Designing a minibinder for a NifU domain protein

How can a small helical protein cover a patch of oily side chains while also accommodating the charged and polar groups around it? That is the problem posed by this largely helical site on the nitrogen-fixing NifU domain protein from Bacillota. All structures here are computed, and whether a change strengthens or weakens binding is likewise a prediction that no measurement has checked.

Target sequence: MAWDRETLIQILIEEARNPRMRGRLDDADVTVTGGNPGCGDVVHIYLKGTGDGHGIAGVKFEGSGCNVSQAAASMLLQKVVDDGLTMDQVLHLRGEDMKQFVGESALATRPRCATLALSTLKEAVRQYRRQLRAEGKWQGPIDPTQESF

Starting binder, with 75 residues and three helices: SERERFYRYGVEFNDLLDRLEEALAREDPDEGEIRRLRNRLIFIIMQMYDEFDVDYVEDFYESVGRDGFEAFFNR

This is the structural model for those sequences.
């Protein structure tokens, strides 16, 4: 694909202003809200599973707050969709993995902003699996990274 | 200085943009590489808007698109 430079720059600016993963997911199986006390950041994660407790059929986010928290949410959800991450793969992501999206500096100086979307997405996965277990559709662990007393 | 800090952002932006153009032009494009470069550029854009004067940042993007990277810093 051959793009002129002016057009490429405008496409990048438009994504920065209007991220493709931002929005509602009307047929979401769960919606979870995360926030950082004292800073006013809010993230809503909409999650749709594939029904078996492993696959993610859709994700979207909405929210308000600093650009670090919004960029982190957008890029995390893009990776989930584009790389086809499973629910277990999401649960195994660590806060330090967010540097691949927002960089080492933003993670070091604004760690609560940089990790809010990840924490909220993990809780959405946990809630979804609890819902499936209550319906008799999931017999595995809710979160294999938290299997302790 | 603030001027040196902006120049460093500008160098990174221009380098990433060159690399993205090269990645898009390859006969066998690596979609993972393209996604990583696009994401890095998007975040640099957000950081520049957050840390510097909006009009100055937008003038920089316009200059890079029309006249090239060096034209902005030679004024």

Each candidate is made from the working design, the best so far, and is compared with it. Substitutions carry forward only when the candidate improves on it. Residues belong to the binder unless they are called the target's.

1. What comes of changing L to R at position 17, L to F at 20, E to M at 21 and F to Y at 43? In the first helix, L17 lies against target R5, L8 and I9, L20 meets target L8 and L12, and E21 forms a salt bridge with target R5. In the second, F43 touches target A71, V102 and A106. The candidate is a far poorer predicted binder. Positions 17 and 20 both leave target L8, and target R5 loses its salt bridges to positions 18 and 21. These losses plausibly add up, though no substitution is tested alone.

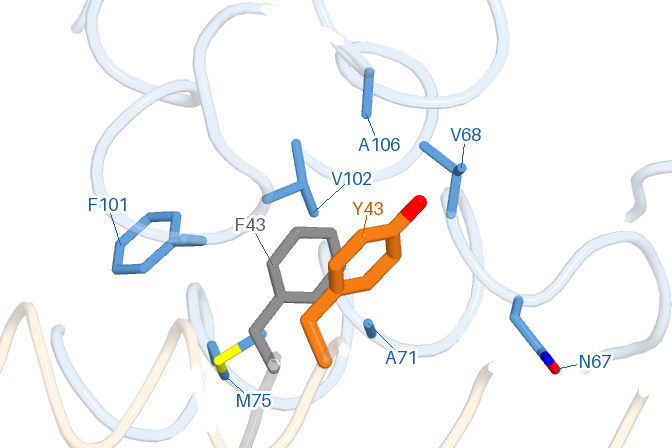
F to Y at position 43 near target V68, A71 and V102, with the old side chain gray, the new one orange and target residues blue. These views use one predicted model apiece and draw its polar contacts as dashes; a bond that most other predictions lack is treated as absent in the text.

2. What about F to Y at position 43, I to Y at 45, D to E at 50 and R to Y at 66? F43 sits as before, I45 covers target L12, I13 and A16, D50 pairs with target R110, and R66 grazes target E6. The set is expected to hurt. E50 keeps its pairing, Y66 rests on target E6, and Y45 hydrogen-bonds to target R17. But Y45 leaves target L12 and Y43 retains only target V102, suggesting that these tyrosines fit the nonpolar surface less well.

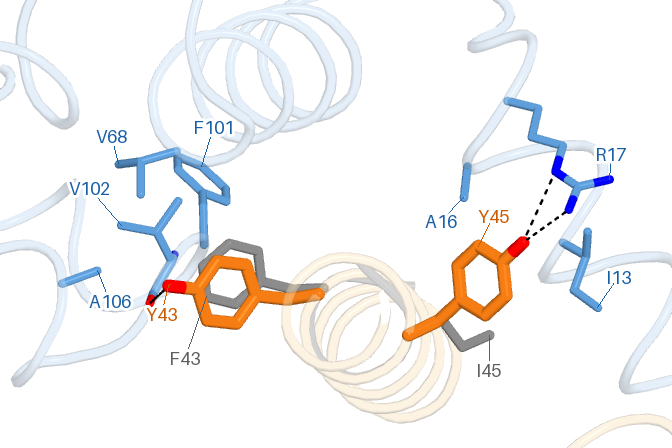
F to Y at position 43 and I to Y at 45, with target I13, A16, R17 and V102.

3. How does the binder respond to L to V at position 24 and L to A at 41? These leucines, in the first and second helices, touch target L8 and L12 respectively. The pair is expected to help, and this becomes the working design. V24 has no lasting contact and A41 only brushes target L12. Meanwhile R38 trades target L12 for a salt bridge to target E15 and a hydrogen bond to target Q78, and F43 reaches target N67. Smaller side chains may let the second helix settle more favorably.

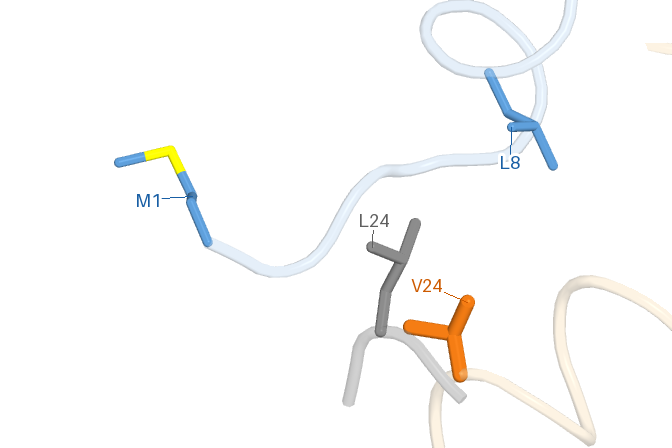
L to V at position 24, with target M1 and L8.

4. What happens with I to F at position 42 and E to R at 58? I42 nestles among target L12, E15, A16 and M75, while E58, in the third helix, pairs with target R17. Predicted binding is much poorer. F42 exchanges target L12 for target A71, R58 finds no stable partner, and hydrogen bonds to target Q78 and N67 disappear. The ring may displace the second helix, while the charge reversal removes an attraction.

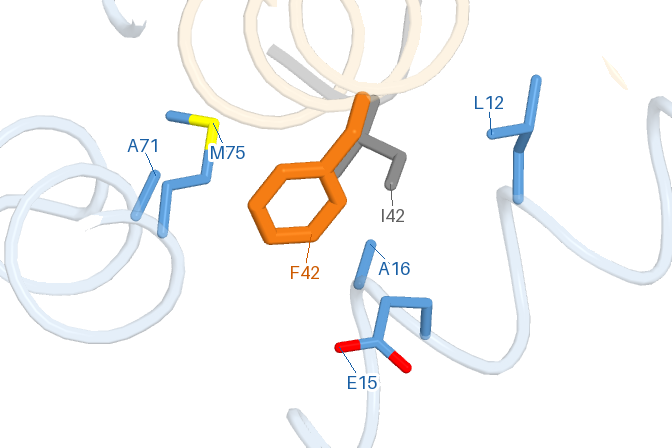
I to F at position 42, among target L12, E15, A16, A71 and M75.

5. Where do L to I at position 17, E to Q at 21, R to K at 35 and A to G at 41 lead? L17 touches target R5, L8 and I9, E21 and R35 pair with target R5 and D83 respectively, and A41 skims target L12. They give a poorer predicted binder. Q21 hydrogen-bonds to the backbone of target W3, but both salt bridges go and I17 misses target L8. Those losses may explain the result, and glycine could also loosen the helix.

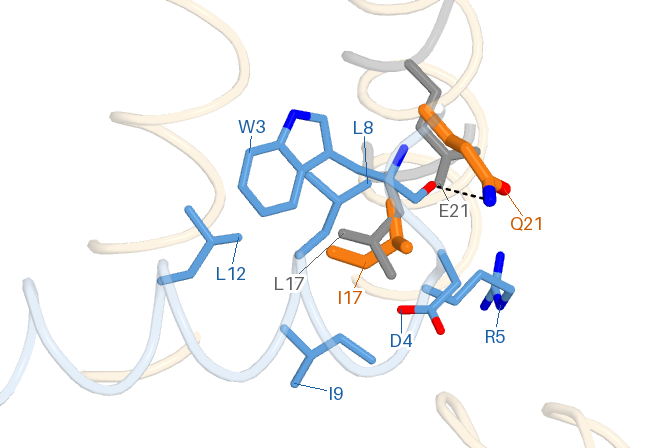
L to I at position 17 and E to Q at 21, with target W3, R5, L8 and I9.

6. What do two added hydroxyls do, through F to Y at position 43, with another removed through Y to F at 61? To be exact, one is added and one removed: F43 currently contacts target N67, V68, A71 and A106, and Y61 lies on target I9 and I13. The combination is expected to hurt. F61 keeps both partners, whereas Y43 retains only target V68 and A71, and N14 loses its hydrogen bond to target R5. Tyrosine at 43 seems the likelier cause, although it is not isolated.

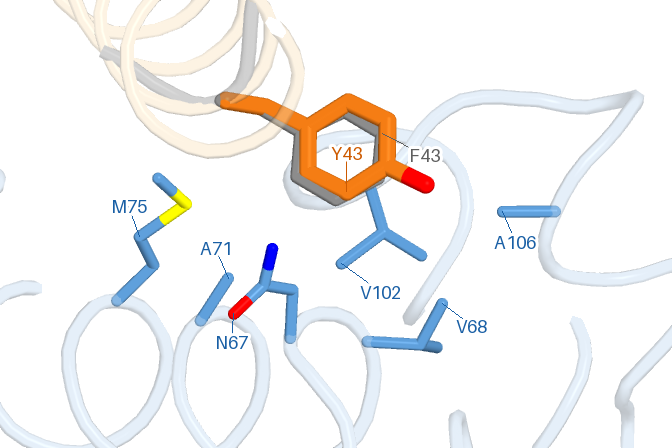
F to Y at position 43, with target N67, V68, A71 and A106.

7. What if two acids are replaced, E to L at position 21 and E to S at 58? They form salt bridges with target R5 and R17 respectively. This candidate is a poorer predicted binder. L21 lies against target W3, R5 and L8, S58 makes no persistent contact, and F43 slips off target N67 and A106. The new packing, even with an added salt bridge from R35 to target D82, apparently cannot repay what is lost.

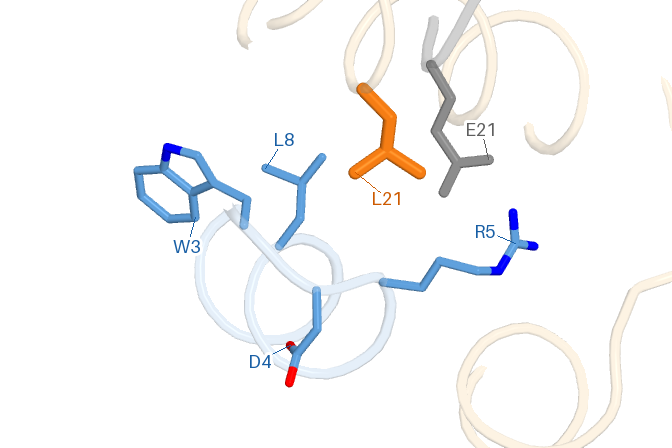
E to L at position 21, with target W3, R5 and L8.

8. How do L to K at position 17, D to N at 18, R to K at 35 and R to E at 38 fare? L17 rests on target R5, L8 and I9. D18, R35 and R38 pair with target R5, D83 and E15 respectively, and R38 also bonds to target Q78. The set is expected to hurt badly. No reliable binding arrangement emerges, so the new contacts are unknown. Lysine on a nonpolar patch and glutamate facing target E15 are both plausible liabilities.

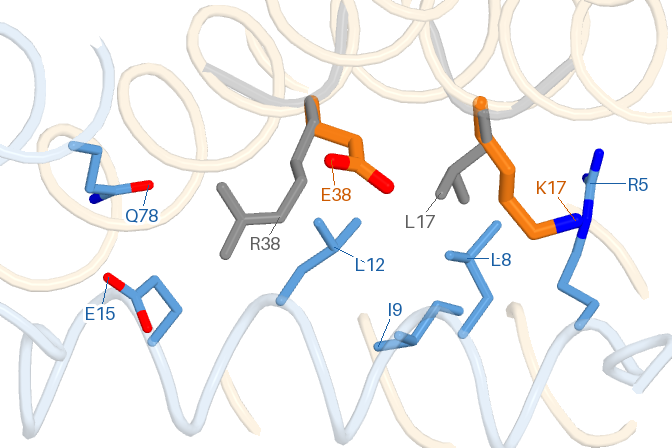
L to K at position 17 and R to E at 38, overlaid on the earlier design's pose, with target L8, I9, E15 and Q78.

9. What follows from E to G at position 27, M to F at 46, Q to E at 47 and R to S at 66? E27 is a loop residue with no regular partner. M46 fits against target A16, N67 and A71, Q47 hydrogen-bonds to target N67, and R66 pairs with target E6. A far poorer predicted binder results. F46 keeps the same partners, E47 turns to target R110, S66 loses the salt bridge, and R38 approaches the like-charged target R20. Crowding at 46 and the lost polar links could each contribute.

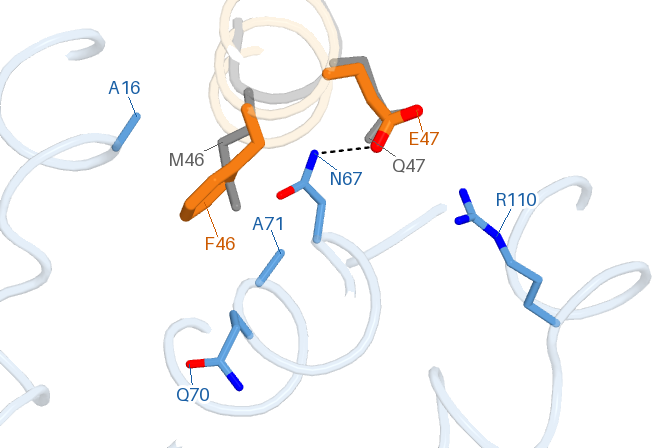
M to F at position 46 and Q to E at 47, with target A16, N67, A71 and R110.

10. What is the effect of E to R at position 31, F to L at 43, I to T at 45 and Y to F at 61? E31 has no lasting contact, and F43 meets target N67, V68, A71 and A106. I45 covers target L12, I13 and A16, and Y61 covers target I9 and I13. The candidate is a better predicted binder, so all four substitutions carry forward. L43 touches target N67 and V102, T45 keeps target I13 and A16, F61 holds its partners, and F13 gains target L12. Hydrogen bonds to target N67 are lost, so the contacts do not readily explain the gain. R31 has no steady partner here, but its charge might suit nearby target acids.

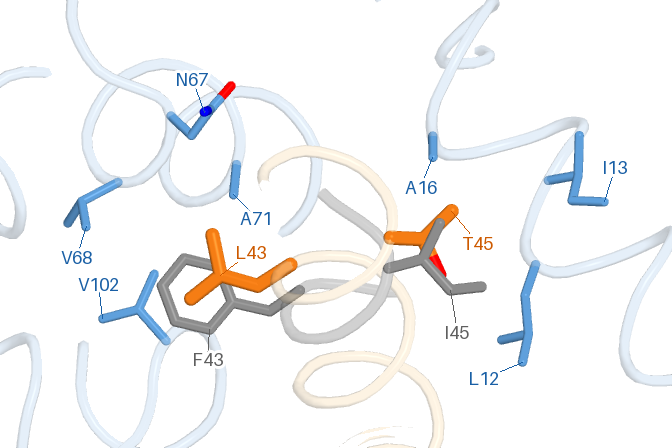
F to L at position 43 and I to T at 45, with target I13, A16, N67 and V102.

11. What does M to Y at position 46 do on its own? The methionine reaches from the second helix to target A16, N67 and A71. This substitution is expected to hurt greatly. Y46 touches the same residues, while L43 loses target N67. So small a change in contacts hardly explains the drop, but a rigid ring may fit poorly where flexible methionine can adapt, which would also agree with candidate 9.

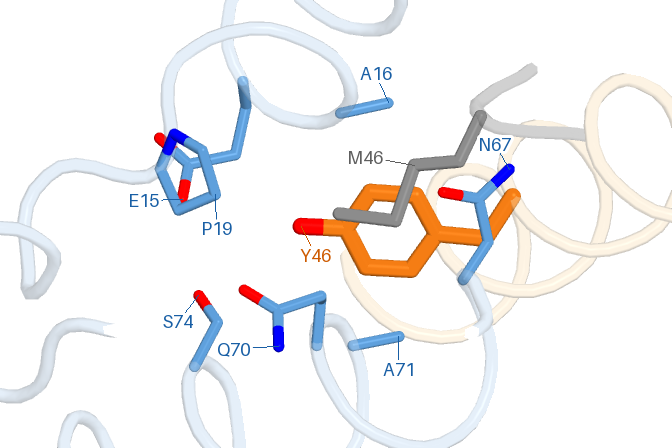
M to Y at position 46, with target A16, N67 and A71.

12. And R to K at position 66? This third-helix arginine leans on target E6 and forms a salt bridge with it. Predicted binding is about the same, and the working design keeps arginine. K66 only grazes target E6, while V24 picks up target W3. The salt bridge probably contributes little, perhaps because water competes for both charges.

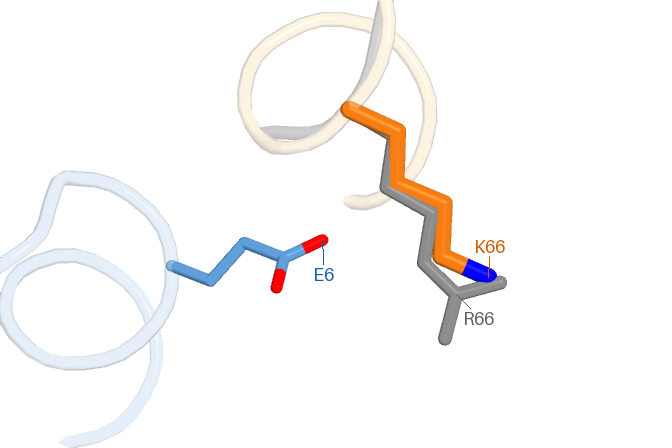
R to K at position 66, beside target E6.

13. What comes of L to V at position 20? In the working design, this first-helix leucine makes only glancing contact with target L8. The substitution is expected neither to help nor to hurt, and is not kept. V20 settles against target L8, but N14 loses its hydrogen bond to target R5 and E21 loses some packing. The gain and the losses may cancel.

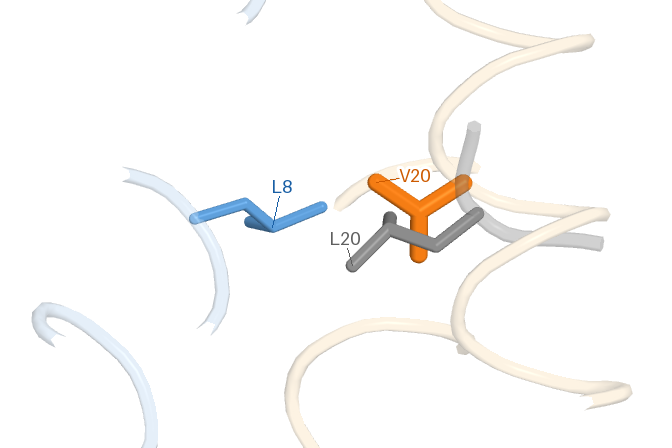
L to V at position 20, beside target L8.

14. How does Q to D at position 47 fare? The glutamine, on the second helix, now scarcely reaches target N67. The substitution is expected to help, and it joins the working design. D47 hydrogen-bonds to target N67, and the backbone of M46 regains its own bond to that residue, although F13 leaves target I9. The shorter side chain probably places an acceptor at a good distance from the asparagine's amide.

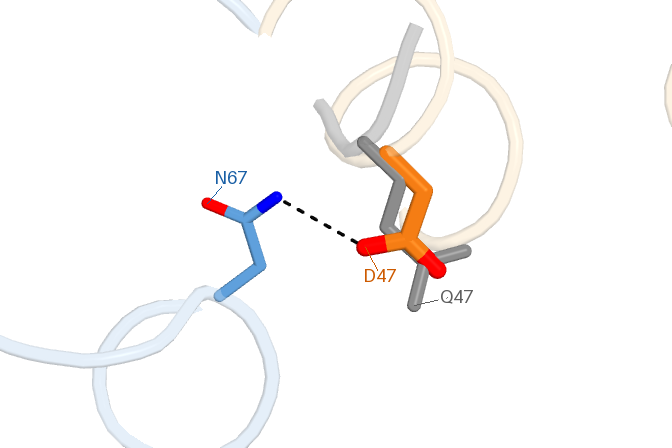
Q to D at position 47, beside target N67.

15. What about F to D at position 61? The ring extends from the third helix onto target I9 and I13. This makes a far poorer predicted binder. D61 has no stable contact, V64 leaves target I9, and E58 loses its salt bridge to target R17. A small, charged side chain is ill suited to covering isoleucines, and the wider losses suggest that the ring holds this helix against the target.

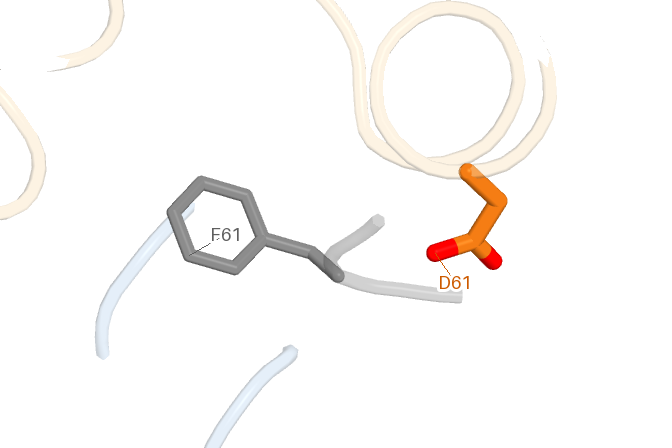
F to D at position 61, with the old binder overlaid on the new pose and no target residue near enough to draw.

16. What happens with R to Q at position 19 and R to K at 66? R19 has no regular target partner, and R66 now only brushes target E6. Predicted binding is essentially unchanged, so neither substitution is retained. Q19 remains unengaged and K66 stays in marginal contact, consistent with both positions being peripheral.

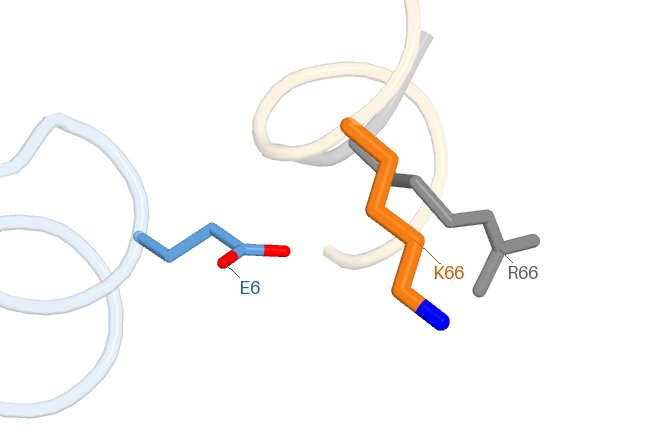
R to K at position 66, with target E6.

17. Where do L to F at position 17, L to P at 20, L to V at 43 and T to E at 45 lead? Between them, L17 and L20 cover target R5, L8, I9 and L12. L43 meets target N67 and V102, and T45 meets target A16. Together the substitutions are expected to hurt severely. The binder cannot be placed with confidence, leaving only general chemistry as a guide: proline may break the first helix, and glutamate brings charge to a nonpolar surface.

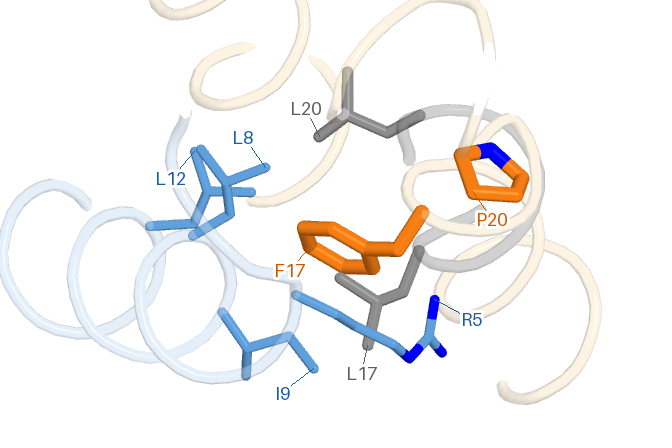
L to F at position 17 and L to P at 20, with target R5, L8, I9 and L12.

18. What results from R to K at position 38, N to D at 39, M to F at 46 and F to L at 61? R38 hydrogen-bonds to target Q78, and N39 rests on target M75 and F101. M46 contacts target A16, N67 and A71, and F61 contacts target I9 and I13. The candidate is a much poorer predicted binder, and its placement is too uncertain to assign contacts. A ring at 46 again accompanies a large decline, though any of the other substitutions could share the blame.

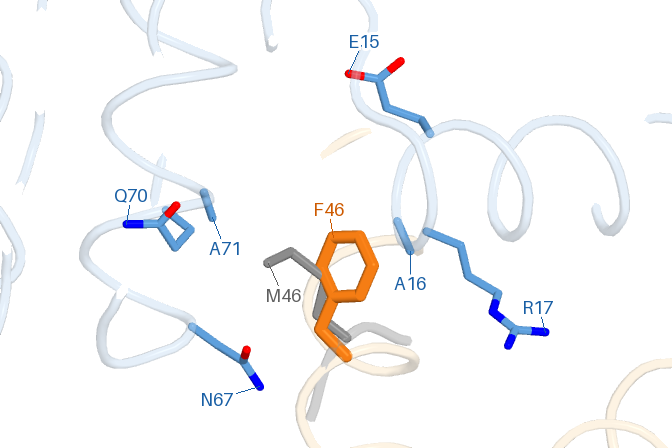
M to F at position 46, overlaid on the earlier design's pose, with target A16, N67 and A71.

19. How does the binder respond to F to M at position 13 and F to L at 61? F13 lies on target L12, and F61 spans target I9 and I13. The pair is expected to hurt a great deal. M13 hardly reaches target L12, L61 keeps only target I13, and Y49 shifts from target I13 to target A16. Both replacements are nonpolar, so the size or shape of at least one ring seems to matter.

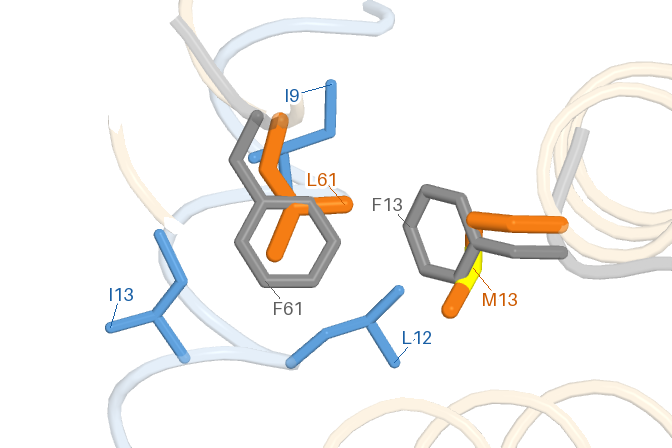
F to L at position 61 and F to M at 13, with target I9, L12 and I13.

The best design overall is candidate 14, a far better predicted binder than the start, with a confidently modelled interface. It carries L to V at position 24, E to R at 31, L to A at 41, F to L at 43, I to T at 45, Q to D at 47 and Y to F at 61.

Final sequence: SERERFYRYGVEFNDLLDRLEEAVAREDPDRGEIRRLRNRAILITMDMYDEFDVDYVEDFFESVGRDGFEAFFNR

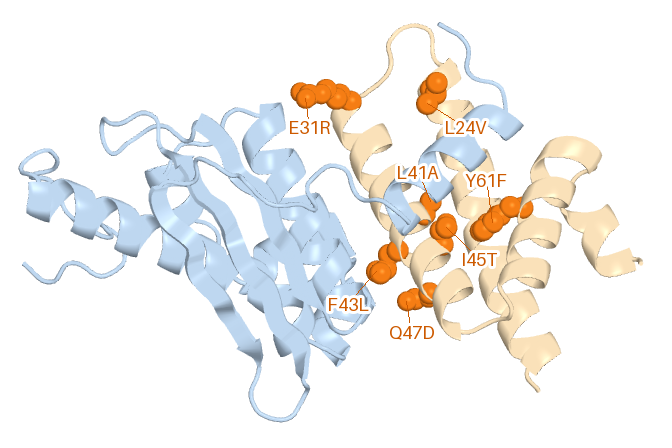
The whole final complex, with the target pale blue, the binder pale orange and side chains that differ from the start as orange spheres.

What, then, does this target want from a binder? The predictions favor nonpolar cover for target L8, I9, L12 and I13, supplied by leucine at 17, leucine or valine at 20, and aromatic rings at 13 and 61. Around target A16, A71 and M75, they favor the aliphatic I42 and the flexible M46. Smaller side chains at 24, 41, 43 and 45 do well, although each is tested only in combination.

Around this core, the predictions favor matched polar partners: D18 and E21 for target R5, E58 for target R17, R31 and R35 for target D83, and R38 for target Q78. Aspartate at 47, bonding to target N67, is the one gain traced to a single substitution, while positions 19 and 66 tolerate the glutamine and lysine tried there, respectively.

The clearest things to avoid are tyrosine at 46 and aspartate at 61. On the less direct evidence of combined substitutions, the predictions also disfavor phenylalanine at 42 or 46, tyrosine at 43, positive charge at 17, proline in the first helix, and removal of the acids that face target R5 and R17.